Target, a thioesterase domain-containing protein from Bacteroidales: MEEYLQQLSESCRHTLVEWLGMEFTAIGEGWLEVRMPVDHRTCRPDGALHGGANMALAETVSGALSSISVPRELRYQVYGIEINGNHIKRASGRYVTGKAFFLHKGRRTHVVQVEIRDEDNTLITVNRVTNMVVEG
Starting binder, a nanobody (VHH) of 116 residues: QVQLQESGGGLVQAGGSLRLSCVASGRTTIFDPMVWFRQAPGKERKFVAAIQADETKYAESVKGRFTISRDNAKNTVHLQMNSLKPEDTAVYYCHSQKFMGTLEYWGKGTQVTVSS

Computed backbone of the complex, before any changes:
């Protein structure tokens, strides 16, 4: 399991995911978790976790979840087409974790909820992401 | 850039076996799906087998006869084809796609001919 998650993170090297320090940390049936640091890479000038960094985390974990969940025999491609989010509370600690899980997993669309929590398990941001599934 | 090159095709008697290889050059990971398609003369290109990470999938027409595997150390995917039938005659293409991306890569294909 740890090796699988490390390889998943490795597949995202030299991208925004690596630049923001994101790491894949847990996976299960229909869900996926990514951890992101709260530091100079992801914070606003006042030191608070940037709402935009949380949106990038939500895009990352939801896109990855959809991408590992589509049948490859039809060369499906996954495109994020909409993301919305509510920033609820300031994060505590040095990391946040985004958990993505399907609300709807259809042939043409995935609707994915992402819940971002700090180290105290406090809900920081909630997102809904729509990913389009397109035949290649 | 990723480039794919197939090898191992040829002429074989019905009931025989062949092992195809697809070597990827460039940076790849186990989450880049590797897929075999085949195209018989005058027909559409059809799915044969796929591997992504630990997951494999096969077309119904080849289940039990074909096995796909990956050698990560050599950046190579193999298709072991057993109990070959004349209906398996086709050009076999290796295909890949970047994980979380839209870039697709195709090999040039290798001919497999199964005689009666």

Thioesterases cleave thioester bonds. Residues are numbered sequentially along each chain as shown, not by an antibody scheme. Every structure and every outcome here comes from a computational model judging predicted interfaces; nothing is measured.

The site on the target has three parts. One is a helical stretch near the start of the chain, with Y4, Q7, L8, E10 and S11. The second is another helix, where G63, A64, S67 and I68 offer a mostly small and greasy surface. The third is a charged loop, R72, E73 and R75, which leads into a strand with Q77 and Y79. The binder's CDR1 covers the first helix: R27 pairs with E10, while I30 and F31 lie against Q7 and its neighbors. In CDR3, F99 and M100 sit on the second helix, T102 bonds to Q77 through its backbone, and E104 pairs with R75. In CDR2, K57 pairs with E73. The starting binder is the first template, and each candidate is compared with the template of its moment.

The first candidate carries I30K. I30, in CDR1, rests against the target's Q7. Our model estimates that I30K diminishes binding, by a clear but not extreme margin. It finds no reliable placement for K30, so there are no new contacts to read. A likely reason is that lysine puts a charge where a greasy side chain had been lying. The template stays.

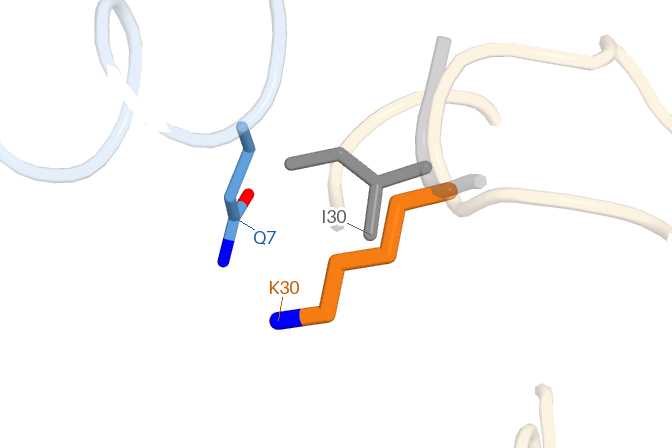
Close-up of I30K near the target's Q7, with the old side chain gray, the new one orange and the target blue. Dashes in these pictures mark polar contacts in a single prediction; the text goes by what most predictions agree on, which may be fewer bonds.

A change is made to the binder: P33S. P33, also in CDR1, leans on the target's R72. The predicted outcome for binding is a decline, and a large one. The model cannot place S33 with confidence. Serine is smaller than proline, so it probably offers R72 less surface to rest on. The template is unchanged.

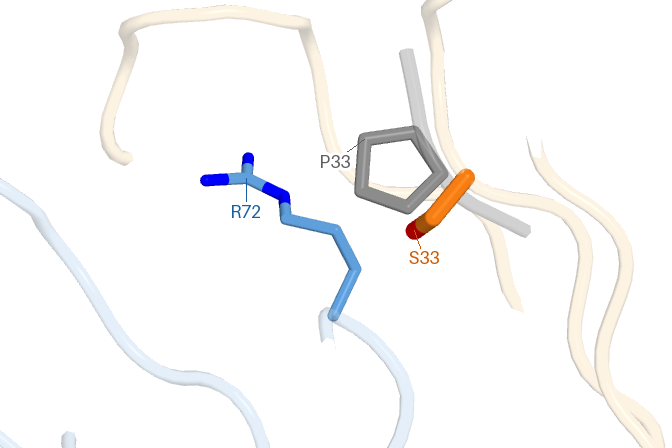
Close-up of P33S beside the target's R72.

Next come three substitutions at once, V35W + Q97Y + M100N. V35 in CDR1 only grazes R72, and Q97 in CDR3 lies loosely near R72, R75, Y76 and Q77. M100 has firmer contact, with G63 and A64. The resulting binder is predicted to be a much looser binder of the target than the template, which is kept. None of the three new side chains gets a trustworthy position. Polar asparagine in place of greasy methionine may contribute, but nothing here separates the three.

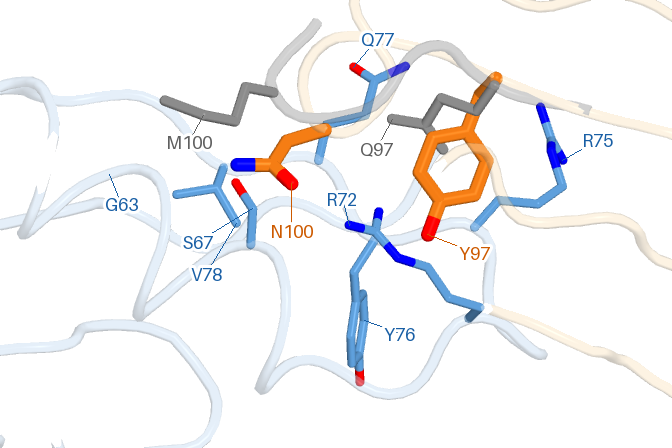
Close-up of M100N + Q97Y, laid onto the earlier design's pose, with target residues including G63, S67, R72, R75 and Q77.

F99Y adds a single hydroxyl group to the CDR3 residue that sits against L8, A64, S67 and I68. Versus the template, the F99Y variant is probably the weaker binder, by a wide margin, and it is set aside. Y99 has no dependable pose. The likely problem is polarity: the hydroxyl arrives in a largely greasy setting.

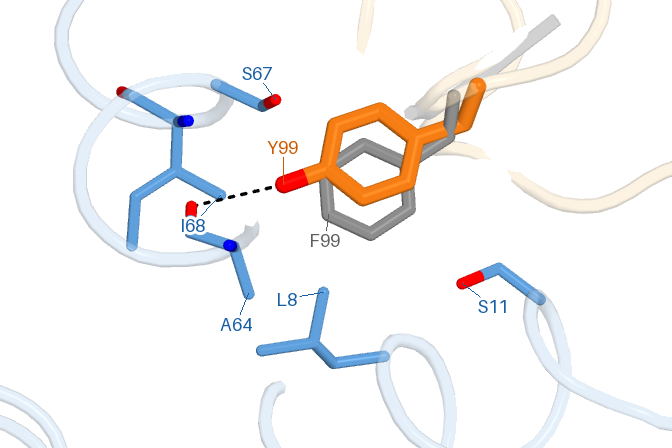
Close-up of F99Y with the target's L8, S11, A64, S67 and I68.

What is modeled in this case is E104P. E104, late in CDR3, forms a salt bridge with the target's R75 and a hydrogen bond to Q77. The substitution appears to leave binding to the target about unaffected, so the template stays. P104 keeps only a faint contact with Q77, while F31 now reaches I68. The salt bridge, it seems, contributes little to the prediction in this setting.

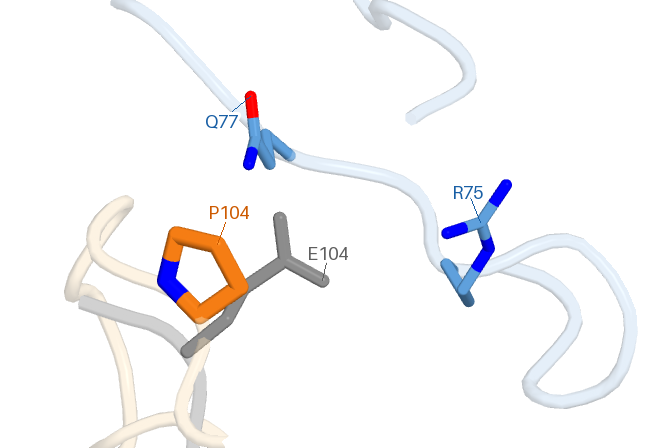
Close-up of E104P near the target's R75 and Q77.

The next candidate combines F99P + M100A + E104S. It changes both CDR3 residues that lie on the second helix, along with the partner of R75. According to the structural model, the trio decreases binding to the target strongly, and the template holds. No new side chain can be placed reliably. The first two substitutions remove greasy bulk facing the helix, a plausible cause, though the shares cannot be divided.

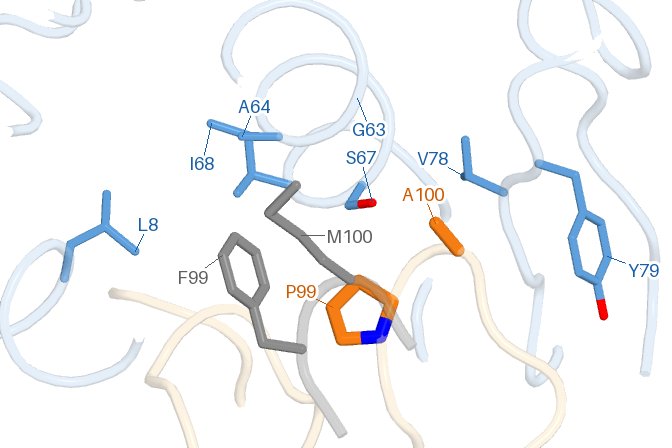
Close-up of F99P + M100A with target residues including L8, G63, A64, S67 and I68.

K57N alters CDR2, where K57 lies along the target's E73 and forms a salt bridge with it. Our model estimates that K57N boosts binding, plainly though not hugely, and this variant becomes the template. N57 hardly meets E73. Elsewhere, I30 gains a hydrogen bond to Q7 through its backbone and F31 reaches I68, while E104 loses its hydrogen bond to Q77. A gain after losing a salt bridge is surprising, and the contacts do not settle why.

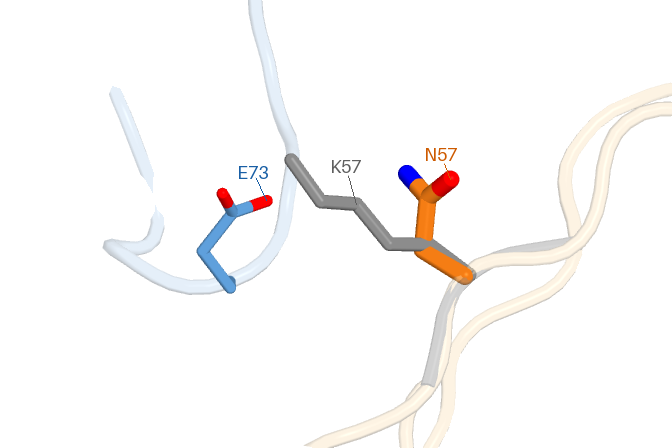
Close-up of K57N beside the target's E73.

A change is made to the new template: Q52R. Q52, in CDR2, hydrogen-bonds to the target's R72. The predicted outcome for binding is a decline of moderate size, so the template does not move. R52 is busy: its side chain bonds to the backbone of S67, I68 and V70 and lies over I68 and R72. At the other end, however, R27 loses its salt bridge with E10, and T29 its hydrogen bond to S11. Placing one positive charge close to another, R72, may also carry a cost.

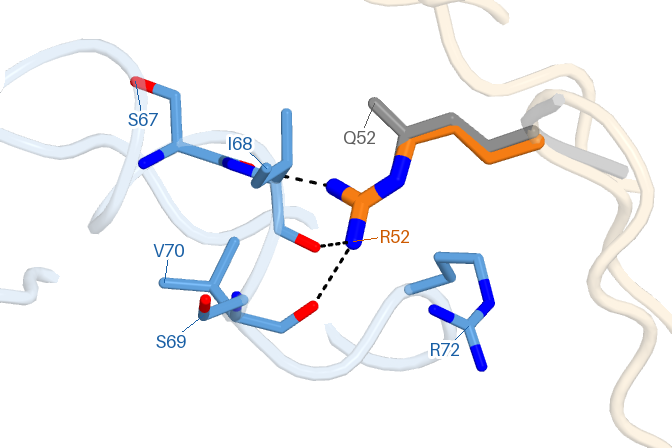
Close-up of Q52R with the target's S67, I68, S69, V70 and R72.

E104D shortens the acidic side chain that pairs with R75 while keeping its charge. The resulting binder is predicted to be far looser on the target than the template, which remains in place. D104 has no confident position. Since E104P, with no charge at all, was predicted to be tolerated on the earlier template, loss of the salt bridge is not a sufficient explanation, and the contacts offer no better one.

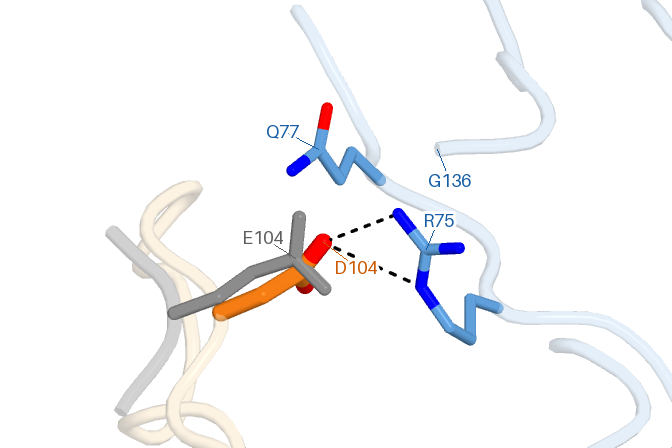
Close-up of E104D near the target's R75, Q77 and G136.

F31V + Q52R + H95Y brings back the arginine at 52 with two partners. F31 covers Y4, Q7, L8 and I68; Q52 hydrogen-bonds to R72; H95, in CDR3, rests on R75. Versus the template, this variant is probably the stronger binder, by a plain margin, and all three substitutions are carried forward. V31 keeps Y4, Q7 and L8 but gives up I68. R52 bonds to the backbone of I68, still close to R72, and Y95 stays on R75. F99 now also reaches F24, and N57 hydrogen-bonds to E73. Q52R alone was predicted to hurt, so the gain seems to need F31V, H95Y or both; which one is not isolated.

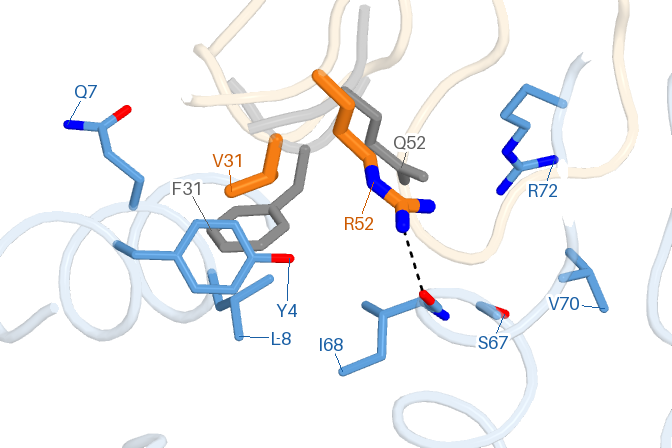
Close-up of F31V + Q52R with target residues including Y4, Q7, L8, I68 and R72.

What is modeled next is I30V + V31I + N57G. I30 touches Q7, V31 covers Y4, Q7 and L8, and N57 hydrogen-bonds to E73. Together the substitutions appear to impair binding to the target severely, and the template stands. None of the new residues has a reliable pose. The changes at 30 and 31 swap one greasy side chain for another, whereas glycine has no side chain to offer E73. That makes N57G a suspect, not a proven cause.

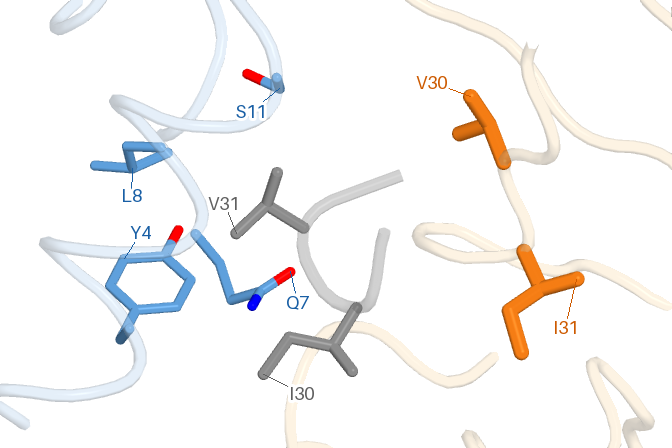
Close-up of V31I + I30V, laid onto the earlier design's pose, with the target's Y4, Q7, L8 and S11.

T29N + I30Y + M100G changes two neighbors in CDR1 and one residue in CDR3. T29 rests on S11, I30 on Q7, and M100 on G63 and A64. According to the structural model, the combination decreases binding to the target by a large amount, and the template is retained. The new side chains cannot be placed with confidence. M100G removes all the greasy bulk that methionine laid on the helix, which may matter, but the three effects remain tangled.

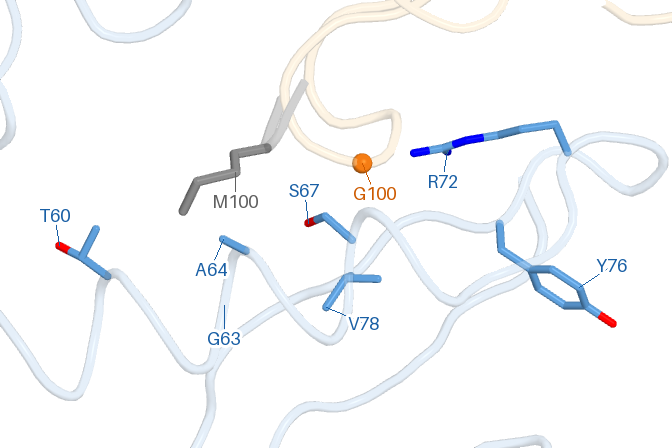
Close-up of M100G, laid onto the earlier design's pose, with target residues including T60, G63, A64 and S67.

I30T + A53H + T102I spreads its substitutions over all three CDRs. I30 meets Q7, A53 touches Y4, and T102 makes a backbone hydrogen bond to Q77 while resting on Y79. Our model estimates that the trio diminishes binding greatly, and the template stays. It gives no sound position for any of the three. Histidine is much larger than alanine and may crowd Y4, yet no single change can be blamed.

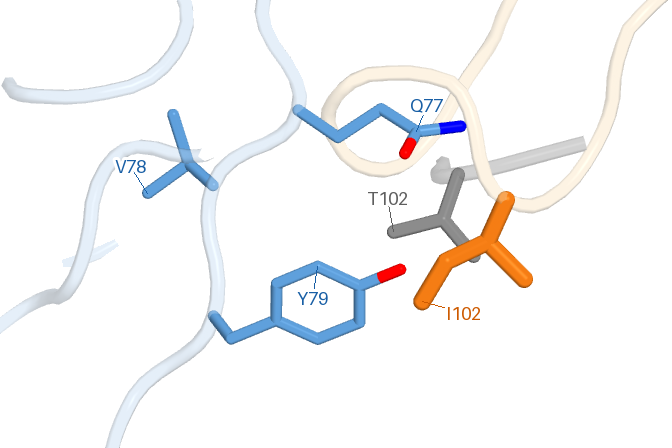
Close-up of T102I, laid onto the earlier design's pose, with the target's Q77, V78 and Y79.

A change is made to the binder: L103S. L103, in CDR3, has no steady contact with the target. The predicted outcome for binding is an improvement, and a large one, so L103S joins the template. S103 itself only brushes Q77. The shifts lie elsewhere: V31 gains a backbone hydrogen bond to R72, and P33 and V35 now rest on E73, while R27 loses a hydrogen bond to the backbone of S11. A greasy side chain without a partner probably had little to give here, but that alone hardly explains so large a gain.

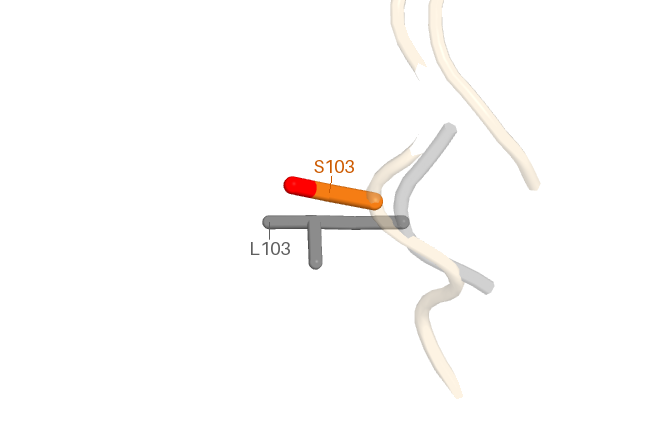
Close-up of L103S, where no target residue is close enough to be drawn.

F99T returns to the aromatic residue in CDR3, which now touches L8, C12, F24, A64, S67 and I68. The resulting binder is predicted to be looser on the target than the template, clearly but not drastically, and the template is kept. T99 lies on R72 instead. R27's salt bridge with E10 and V31's bond to R72 are lost too. Threonine is probably too small and too polar to replace the ring.

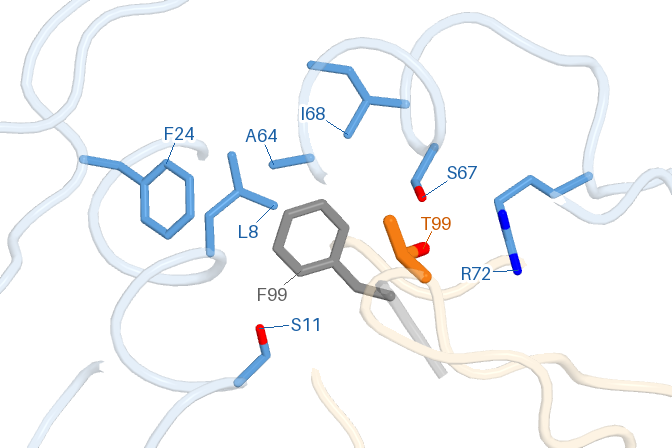
Close-up of F99T with target residues including L8, F24, A64, I68 and R72.

The next candidate is R27K + T29L + Y95H. R27 pairs with E10, bonds to its backbone and lies along R13; T29 touches E10 and S11; Y95 rests on R75. Versus the template, this variant is probably the weaker binder, by a wide margin, so nothing is carried forward. K27 keeps the salt bridge but not the other two contacts. L29 moves to Q7 and S11, and H95 remains on R75. P33 also leaves R72 and E73. Lysine seems to do less here than arginine, though the three changes are not separated.

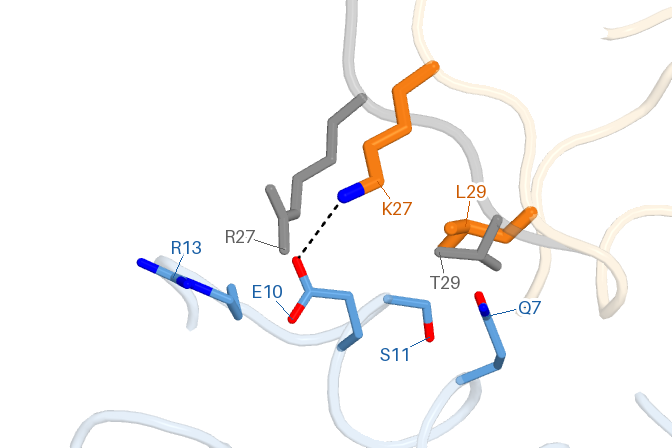
Close-up of R27K + T29L with the target's Q7, E10, S11 and R13.

What is modeled in this case is T102L, at the residue that bonds to Q77 through its backbone and rests on Y79. It appears to impair binding to the target severely, and the template is unchanged. L102 keeps both contacts, so the local picture does not explain the drop. Farther away, R27 loses its salt bridge with E10 and V31 its bond to R72. Leucine's extra greasy bulk may suit this spot poorly.

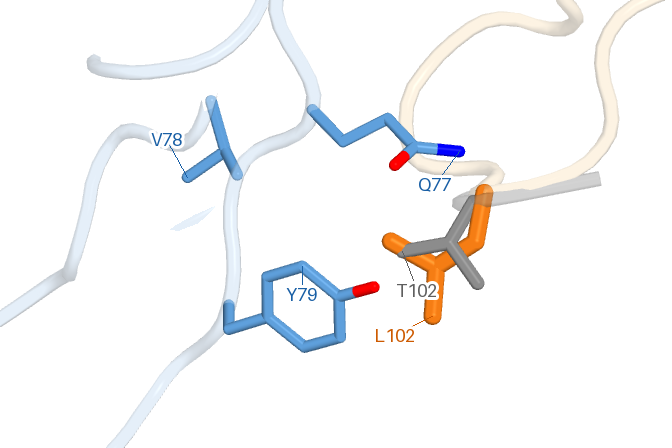
Close-up of T102L with the target's Q77, V78 and Y79.

F99Y is tried again, now on a template that has changed at five positions since its first test. F99 still lies among L8, C12, F24, A64, S67 and I68. According to the structural model, the substitution decreases binding to the target, by a moderate margin this time, and the template stays. Y99 hydrogen-bonds to the backbone of L8 and touches L8, S11, A64 and I68, but C12, F24 and S67 are lost, as is R27's salt bridge with E10. The new bond probably does not repay the cost of a polar group in greasy surroundings.

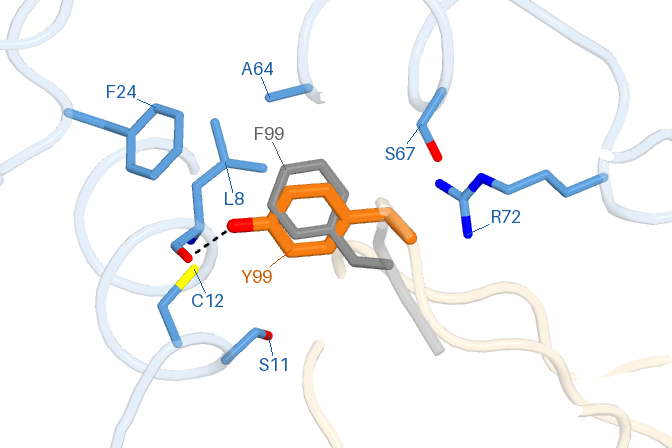
Close-up of F99Y on the later template, with target residues including L8, C12, F24, A64 and S67.

The overall best is therefore the template that L103S completed. It carries F31V, Q52R, K57N, H95Y and L103S, and is predicted to bind far better than the starting binder.
Final binder: QVQLQESGGGLVQAGGSLRLSCVASGRTTIVDPMVWFRQAPGKERKFVAAIRADETNYAESVKGRFTISRDNAKNTVHLQMNSLKPEDTAVYYCYSQKFMGTSEYWGKGTQVTVSS

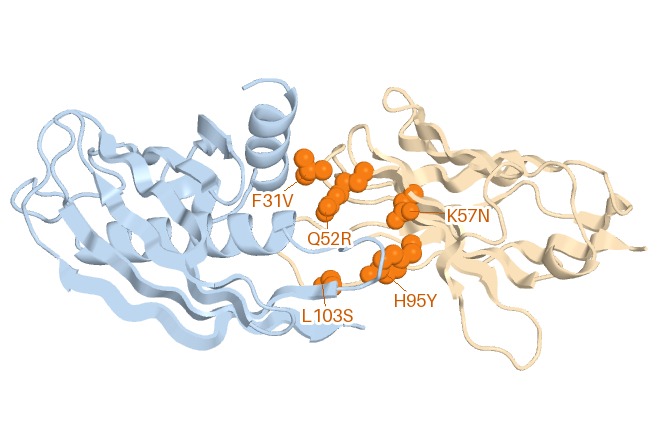
The whole final complex, with the target pale blue, the binder pale orange and the side chains that differ from the start shown as orange spheres.

What does this target want from a binder? The predictions favor a greasy, aromatic anchor at 99, set against L8, F24, A64 and I68. Phenylalanine serves, while tyrosine and threonine each lose ground alone. Beside it, methionine at 100 suits G63 and A64; asparagine, alanine and glycine appeared only in failing combinations, so that lesson is softer. Position 102 favors threonine: leucine fails alone, and isoleucine failed in company. In CDR1, the predictions favor proline at 33 and isoleucine at 30, where lysine is the one replacement shown to hurt by itself. Arginine at 27, facing E10, looks worth keeping, with less certainty.

Charge needs care around R72, E73 and R75. Asparagine at 57 is preferred to lysine despite the lost salt bridge. At 104, glutamate and proline were about equal on the starting binder, but aspartate later failed badly, so a like charge is no guarantee of a safe swap. Arginine at 52 is favored only together with valine at 31 and tyrosine at 95. Serine at 103 shows that a residue with hardly any contact can still matter. Above all, the predictions advise against polar groups at 99, added bulk at 102, and a positive charge at 30.